An arginine stands in a lysine-rich loop of the target, just ahead of two isoleucines in a helix, putting positive charge right beside a greasy patch. The target is a DbpA RNA binding domain-containing protein from Eubacteriales, possibly just one domain of it, and the binder is an antibody Fv.

Target sequence: MHSEVTRIYLNAGKKKKIRIIDIVGTFSNIKGINNEDIGVIEVHDLYSYVDVLNYKGEKFLKDYNQINIKKKLVKVRRDNKI

Starting antibody: VH: QVQLVQSGAEVKKPGSSVKVSCKASGGTSKRNFMSWVRQAPGQGLEWMGWILLNGRVTNYAQKFQGRVIITADESSNTAYMELNSLKSEDTAVYYCAKLRLPYDSDSPGSFIGLPDIWGQGTMVTVSS VL: DIVLTQTPLSLPVSLGDQASISCRSSQSLLDDDGTTYLHWYLQKPGQSPKLLIYKASNRFSGVPDRFSGSGSGTDFTLKISRVEAEDLGVYFCSQDLYDDSNTFGAGTKLELK

Predicted complex (target, then binder):
């Protein structure tokens, strides 16, 4: 299923000192993703969500199952709770 | 050479609201964050919050949560800060400032998410 | 919230003096990866603040090498090796370790004797 908006789960949050600006900066530097493609961000204690817009989230997930945010290795996946 | 131009000074009564604008012009920026910081006369700086100029991502200082509304109009590259329920202690110069992008070409993987280009300031005086 | 305490609040100097300004944080600003989220700004009279030092010790673009920052954890120092007239103003430390907790010190006014 290819939706315009993909909610991405990040297995890091406040306890790893992940900030909203760190998530924006990381995703904006991914090839093909610009500021216009970044939607809602939620940072929780142990995890975070970032919405990737304009059908670009599925493309990202095809190429990545982990990324570095704040020099910390963070697992990424589609949020299973739609 | 980004320039930030703010709306003019305002005099307000206690209990009212103020909305300050900040227009970014010139230059190119891939990551358009606008931060709001205030400075009471003879005092230090207080961060109020920031917004990504796509209008979708905001972040507020705990002190101002519930009293401040930061918005953006992406088409005009303008951010707004609205402060409600004004008190005399809200008398201050209000600055907008553009955040240096976390991933500029000089420091990939390390973030400088800090205000580096500041507007001229907007004096807001709250008096009866 | 993280409180930053600057000392002194006023620092009278003569031109050519060495100056030293302290900032103490109520908690560590060091992240697990060795990055320190402490920064220094200068606000000259009648001007907006300008970034000088980021991440404790890195000079921002265009900042003269007479400015240096040091420290880690909770105690930080900004030094000016030879004060010039253009260096006069108020110096603020700031921190941005957590999302909703971006804070500033009260400032240190560097002024002529």
């Amino acid at each position: 299923m290819h939706s315009e908006v993909t909610r991405i789960y990040l297995n890091a949050g406040k306890k790893k000192k992940i900030r909203i600006i760190d998530i924006v900066g990381t995703f904006s530097n991914i090839k093909g993703i610009n500021n216009e493609d970044i939607g809602v961000i939620e940072v929780h204690d142990l995890y975070s969500y970032v919405d990737v817009l304009n059908y670009k989230g599925e493309k990202f997930l095809k190429d990545y199952n982990q990324i570095n945010i704040k020099k910390k290795l963070v697992k990424v996946r589609r949020d299973n709770k739609i | 050479q980004v320039q930030l131009v703010q709306s003019g000074a305002e005099v307000k009564k206690p209990g009212s609201s103020v909305k300050v604008s900040c227009k970014a012009s010139g230059g190119t920026s891939k990551r358009n964050f606008m931060s709001w910081v205030r400075q009471a006369p003879g005092q230090g700086l207080e961060w109020m919050g920031w917004i990504l100029l796509n209008g979708r991502v905001t972040n507020y200082a705990q002190k101002f949560q519930g009293r401040v509304i930061i918005t953006a109009d992406e088409s005009s590259n303008t951010a707004y800060m609205e402060l409600n329920s004004l008190k005399s202690e809200d008398t201050a110069v209000y600055y907008c400032a553009k955040l240096r992008l976390p991933y500029d070409s000089d420091s990939p993987g390390s973030f400088i998410g800090l205000p580096d280009i500041w507007g001229q300031g907007t004096m807001v005086t709250v008096s009866s | 919230d993280i409180v930053l305490t600057q000392t002194p609040l006023s620092l009278p100097v003569s031109l050519g003096d060495q100056a030293s300004i302290s900032c103490r944080s109520s908690q560590s600003l060091l992240d697990d990866d060795g990055t320190t989220y402490l920064h220094w700004y200068l606000q000259k009279p009648g001007q907006s603040p300008k970034l000088l030092i980021y991440k404790a010790s890195n000079r921002f673009s265009g900042v003269p090498d007479r400015f240096s920052g040091s420290g880690s954890g909770t105690d930080f120092t900004l030094k000016i090796s030879r004060v010039e007239a253009e260096d006069l103003g108020v110096y603020f430390c700031s921190q941005d370790l957590y999302d909703d907790s971006n804070t500033f010190g009260a400032g240190t006014k560097l002024e002529l004797k």

Every structure and outcome here comes from computer modelling, with no experimental test. Numbering runs sequentially along each chain, not by an antibody scheme. Each mutant is built on and compared with the baseline, the best design so far.

What happens with heavy-chain Y103F plus light-chain D31Q and D99W? The mutant is predicted to be very harmful. In the baseline, Tyr103 rests on target Asn29, Asp31 forms salt bridges with target Lys70 and Lys72, and Asp99 hydrogen-bonds to the backbone of target Ile20. The mutant has no reliable pose, so removing two acids from a basic surface is only a plausible cause.

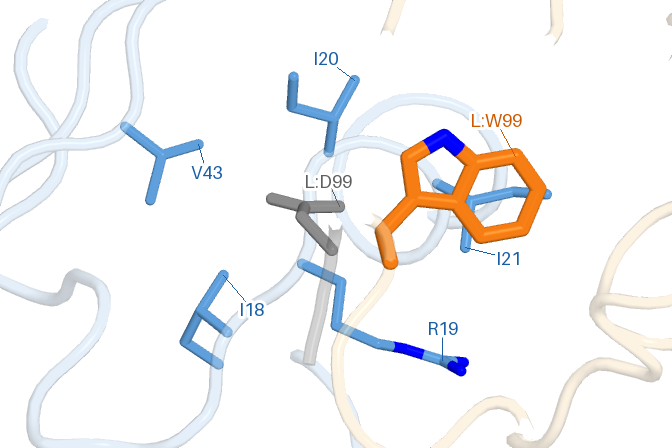
Light-chain D99W near target Arg19, Ile20 and Ile21, with the old side chain gray, the new one orange and the target blue. Here and below, any dashes link polar atoms that lie close in one sampled model; a bond that most other predictions lack is treated as absent in the text.

How about heavy-chain Y103S with light-chain D31W and L97Y? This too is predicted to be very harmful. Ser103 only grazes target Asn29, while Tyr97 lies against target Lys17 as leucine did. Trp31 touches target Lys16, Lys17 and Lys72 but cannot form salt bridges, suggesting that bulk is a poor substitute for charge.

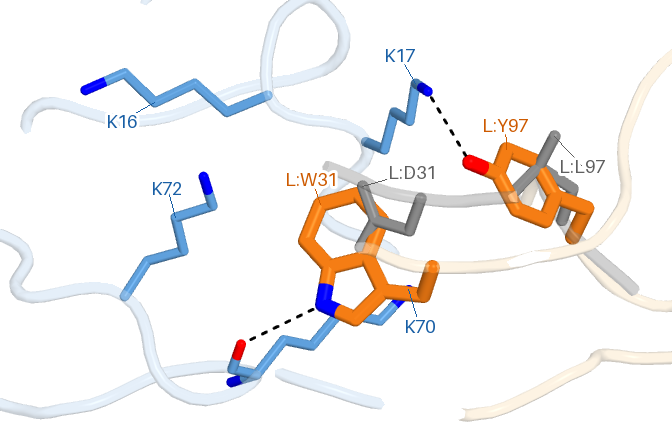
Light-chain D31W and L97Y beside target Lys16, Lys17, Lys70 and Lys72.

And light-chain D31N with D32T, both in CDR-L1? The prediction is that they are harmful. Thr32 gains a hydrogen bond to the backbone of target Lys16, where aspartate had no steady partner. Asn31 keeps aspartate's shape and its contact with target Lys17, but loses both salt bridges, again pointing to charge.

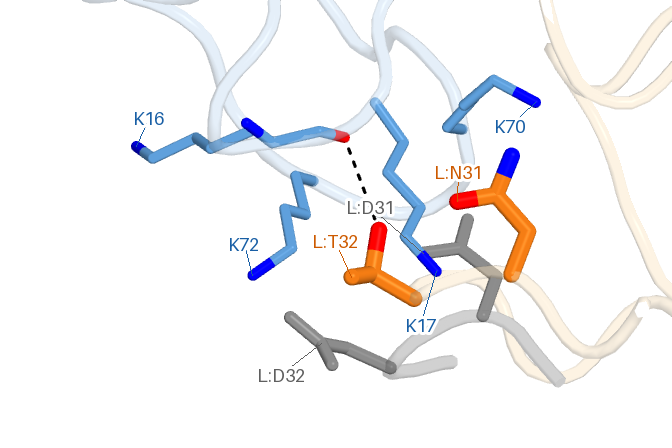
Light-chain D31N and D32T with target Lys16, Lys17, Lys70 and Lys72.

What do heavy-chain R56Y and light-chain D33E do? Together they are predicted to be harmful. Tyr56 keeps arginine's contact with target Leu53 and adds Gly39. The longer Glu33 forms a salt bridge with target Lys72, but light-chain Asp31 loses its own, so the acids may be competing. Heavy-chain Lys30 also loses its backbone bond to target Asn35.

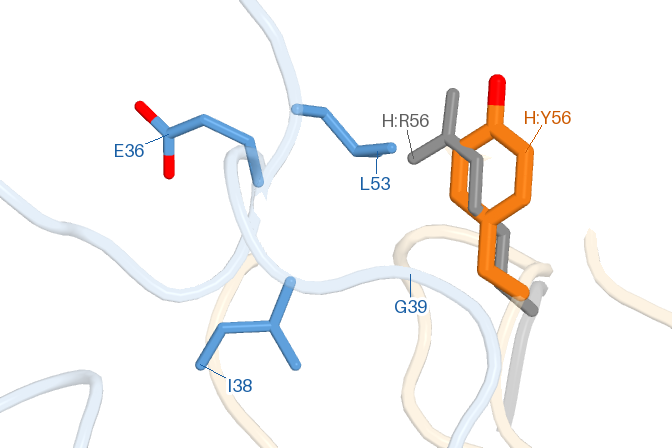
Heavy-chain R56Y among target Glu36, Ile38, Gly39 and Leu53.

What about heavy-chain R56H with Y103E? This pair is predicted to be helpful and becomes the baseline. His56 trades target Leu53 for Glu36, lying against it and hydrogen-bonding to its backbone. In the same CDR-H2 loop, Leu53 and Asn54 now make backbone bonds to target Asn35 and Glu36, replacing Asn54's earlier bonds. Glu103 hardly reaches target Asn29, though swapping out an arginine and adding an acid may suit this basic target.

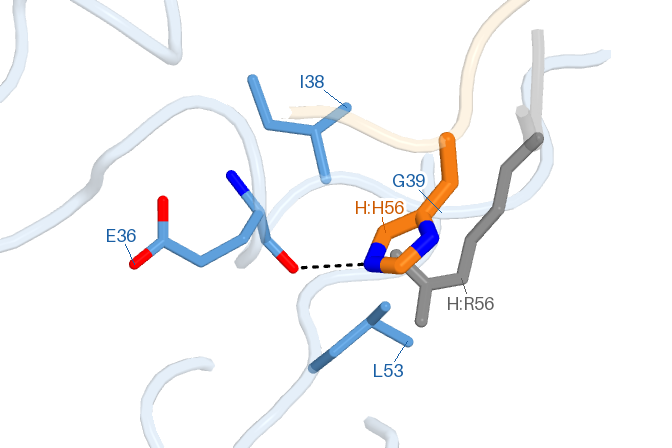
Heavy-chain R56H and target Glu36, Ile38, Gly39 and Leu53.

How do heavy-chain L52N, L53S and P102V fare? They are predicted to be harmless, with no real gain, and are not kept. Asn52 gives up leucine's packing on target Val24 and Asn35, Ser53 loses the backbone bond to Asn35, and Val102 leaves target Gly25. Heavy-chain Asn54 regains its bonds to the backbone of target Asn35 and Ile38, perhaps compensating.

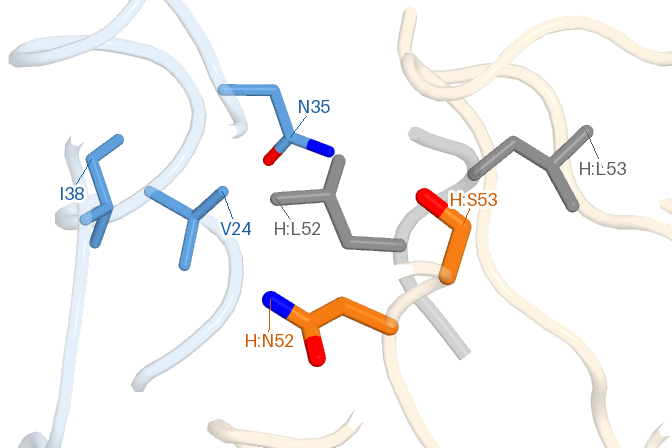
Heavy-chain L52N and L53S facing target Val24, Asn35 and Ile38.

Does heavy-chain L99M with light-chain D33E change things? The predicted effect is neutral, so the baseline stays. Flexible Met99 settles on target Ile21, which leucine only brushed. Glu33 lies against target Lys72, where aspartate skimmed Lys70 and Lys71. Both add contact without evident benefit.

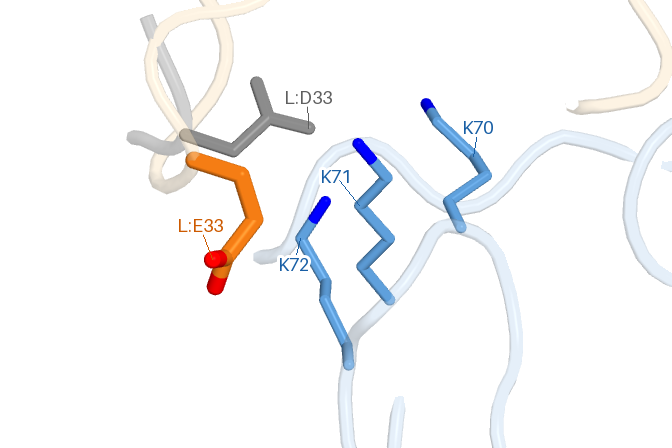
Light-chain D33E near target Lys70, Lys71 and Lys72.

What follows from heavy-chain G55I and light-chain D99E? A very harmful effect is predicted. Glu99 keeps aspartate's contacts with target Arg19 and Ile20. Ile55 presses on target Ile38 and Gly39, whereas glycine lightly touched Asn35 and Glu36. The pose shifts, and heavy-chain Trp50 leaves target Ile21. A branched side chain may not fit this turn of CDR-H2, although neither replacement appears alone.

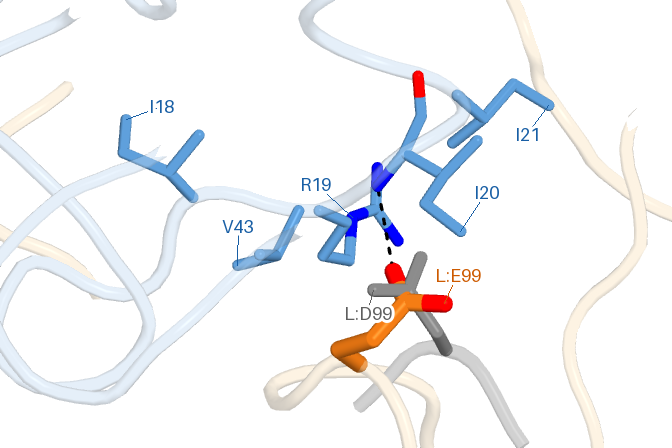
Light-chain D99E alongside target Arg19, Ile20 and Ile21.

What if heavy-chain L52R joins light-chain L97F? The combination is predicted to be very harmful. Phe97 retains the contact with target Lys17. Arg52 hydrogen-bonds to target Ser28 and Asn35 but abandons Val24, and the neighboring backbone bonds to target Asn35 and Glu36 disappear. Since asparagine was tolerated here, arginine's length or charge is more suspect than its polarity.

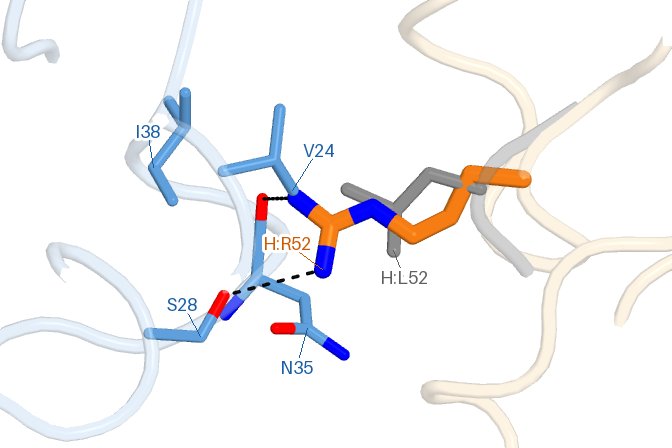
Heavy-chain L52R amid target Val24, Ser28, Asn35 and Ile38.

How do heavy-chain F33L and light-chain Y98K turn out? They are predicted to be helpful, and both carry forward. Leu33 keeps target Ile21 but releases Val24, while Lys98 lies against target Lys17 as tyrosine did. The smaller leucine may let CDR-H3 settle, since its Leu101 now meets target Gly25, Pro102 meets Ile21, and Asp104 bonds to the backbone of Lys71. The contacts show no obvious advantage for lysine.

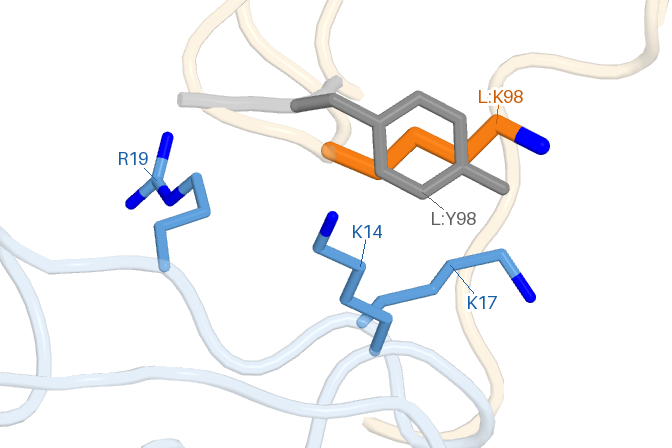
Light-chain Y98K near target Lys14, Lys17 and Arg19.

What comes of heavy-chain N54R, H56Y and D104S? The trio is predicted to be helpful and forms the new baseline. Arg54 preserves the backbone-to-backbone bond with target Glu36, and Tyr56 rests on Glu36, though without histidine's hydrogen bond. Ser104, in CDR-H3, bonds to the backbone of target Asn68 instead of Lys70 and Lys71. Heavy-chain Lys30 gains a bond to the backbone of target Ser28. No replacement can take sole credit, and Tyr56 appeared earlier in a harmful mutant, so context seems to matter.

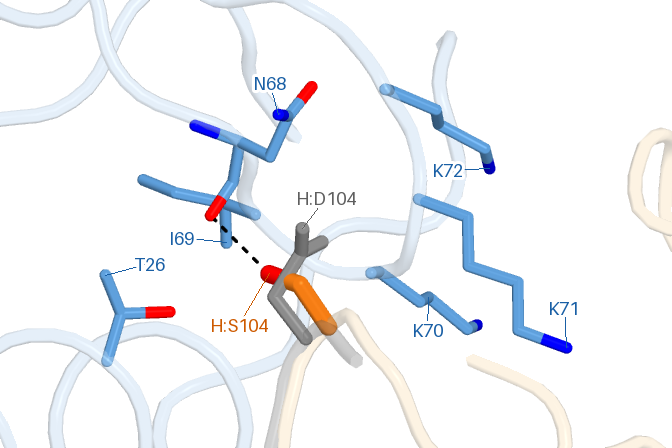
Heavy-chain D104S beside target Asn68, Lys70 and Lys71.

What about two acids, heavy-chain K30D and Y56E? These are predicted to be harmful. Lys30, in CDR-H1, reached the backbone of target Ser28 and Ile33, but the short Asp30 keeps only its own backbone bond to Asn35. Glu56 loses tyrosine's contact with target Glu36, plausibly through repulsion. Acids apparently do not suit this side of the site.

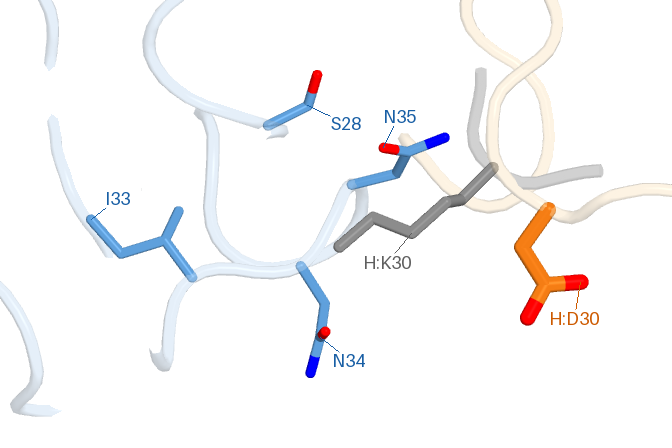
Heavy-chain K30D with target Ser28, Ile33 and Asn35.

How does heavy-chain N59Y fare with light-chain D96L and D99K? The mutant is predicted to be harmful. Tyr59 lies against target Ile20, which asparagine scarcely reached. Leu96, however, loses aspartate's salt bridge and backbone bond to target Arg19, a likely cost. Asp99 by now only grazed target Lys14, and Lys99 brings a like charge near Arg19.

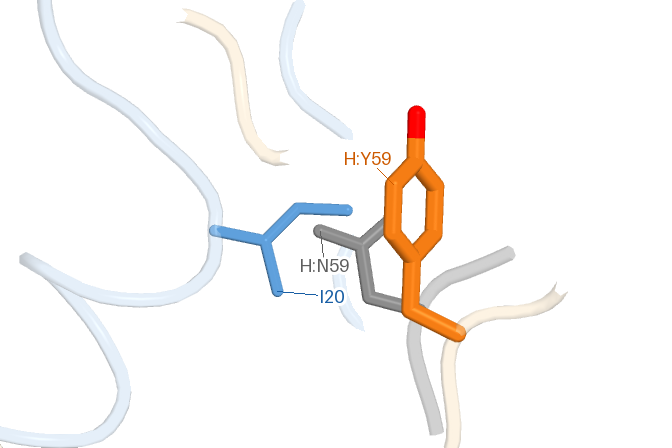
Heavy-chain N59Y next to target Ile20.

And heavy-chain K30R with light-chain Y37F? This pairing is predicted to be harmless but no better, leaving the baseline unchanged. Arg30, long and positive like lysine, keeps the bonds to target Ser28 and Asn35, exchanging one to Ile33 for another to Ser28. Phe37 rests on target Lys70 as tyrosine did, so the hydroxyl seems dispensable.

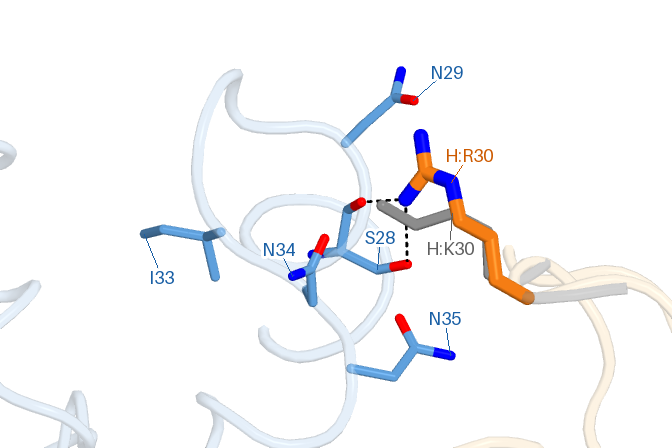
Heavy-chain K30R near target Ser28, Ile33 and Asn35.

What happens with heavy-chain W50D, V57F and L101N? They are predicted to be very harmful. Trp50 covered target Ile20 and Ile21, whereas Asp50 only brushes Ile21. Phe57 moves to target Ile20, leaving valine's partners Val24, Ile38 and Ile41. Asn101 loses leucine's hold on target Val24 and Gly25. The pose shifts, probably because polar groups and a reshaped neighbor fit this greasy patch poorly.

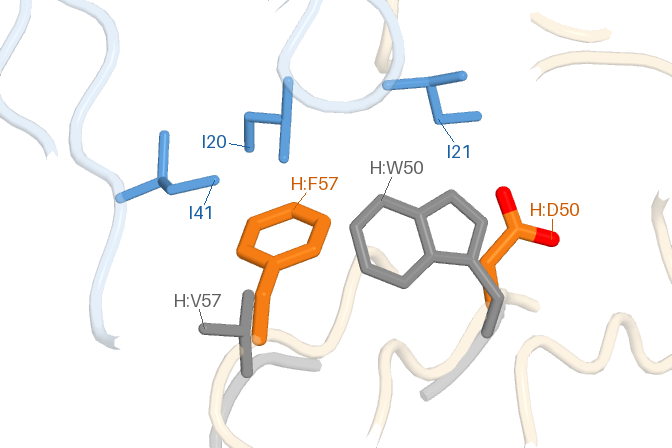
Heavy-chain V57F and W50D with target Ile20, Ile21 and Ile41, the old binder laid onto the new pose.

The best design overall carries heavy-chain F33L, N54R, R56Y, Y103E and D104S, plus light-chain Y98K. It is predicted to be far better than the start, with a confidently modelled interface.

Final antibody: VH: QVQLVQSGAEVKKPGSSVKVSCKASGGTSKRNLMSWVRQAPGQGLEWMGWILLRGYVTNYAQKFQGRVIITADESSNTAYMELNSLKSEDTAVYYCAKLRLPESSDSPGSFIGLPDIWGQGTMVTVSS VL: DIVLTQTPLSLPVSLGDQASISCRSSQSLLDDDGTTYLHWYLQKPGQSPKLLIYKASNRFSGVPDRFSGSGSGTDFTLKISRVEAEDLGVYFCSQDLKDDSNTFGAGTKLELK

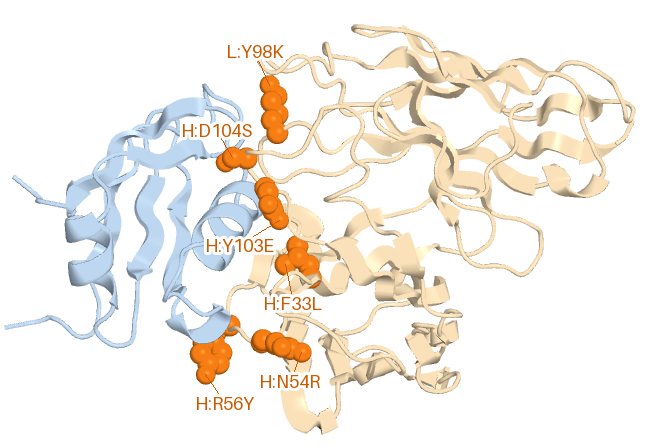
The whole final complex, with the target pale blue, the binder pale orange and side chains that differ from the start as orange spheres.

So what does this target want? With the caution that replacements always came in groups, the predictions favor a hydrophobic center: heavy-chain Leu33, Trp50, Val57 and Leu101 over target Ile20, Ile21 and Val24. On the basic flank they favor acids, with light-chain Asp31 facing target Lys70 and Lys72, and Asp96 facing Arg19.

On the other flank, they favor a long, positive side chain at heavy-chain position 30 reaching target Ser28, and a CDR-H2 backbone that bonds to target Asn35 and Glu36, with histidine or tyrosine at position 56 against Glu36. In CDR-H3, the best design uses a small, polar Ser104 against target Asn68.

The predictions argue against neutralizing the light-chain salt bridges, making the hydrophobic center polar, placing acids at heavy-chain 30 and 56, or adding bulk at heavy-chain 52 and 55 or light-chain 97.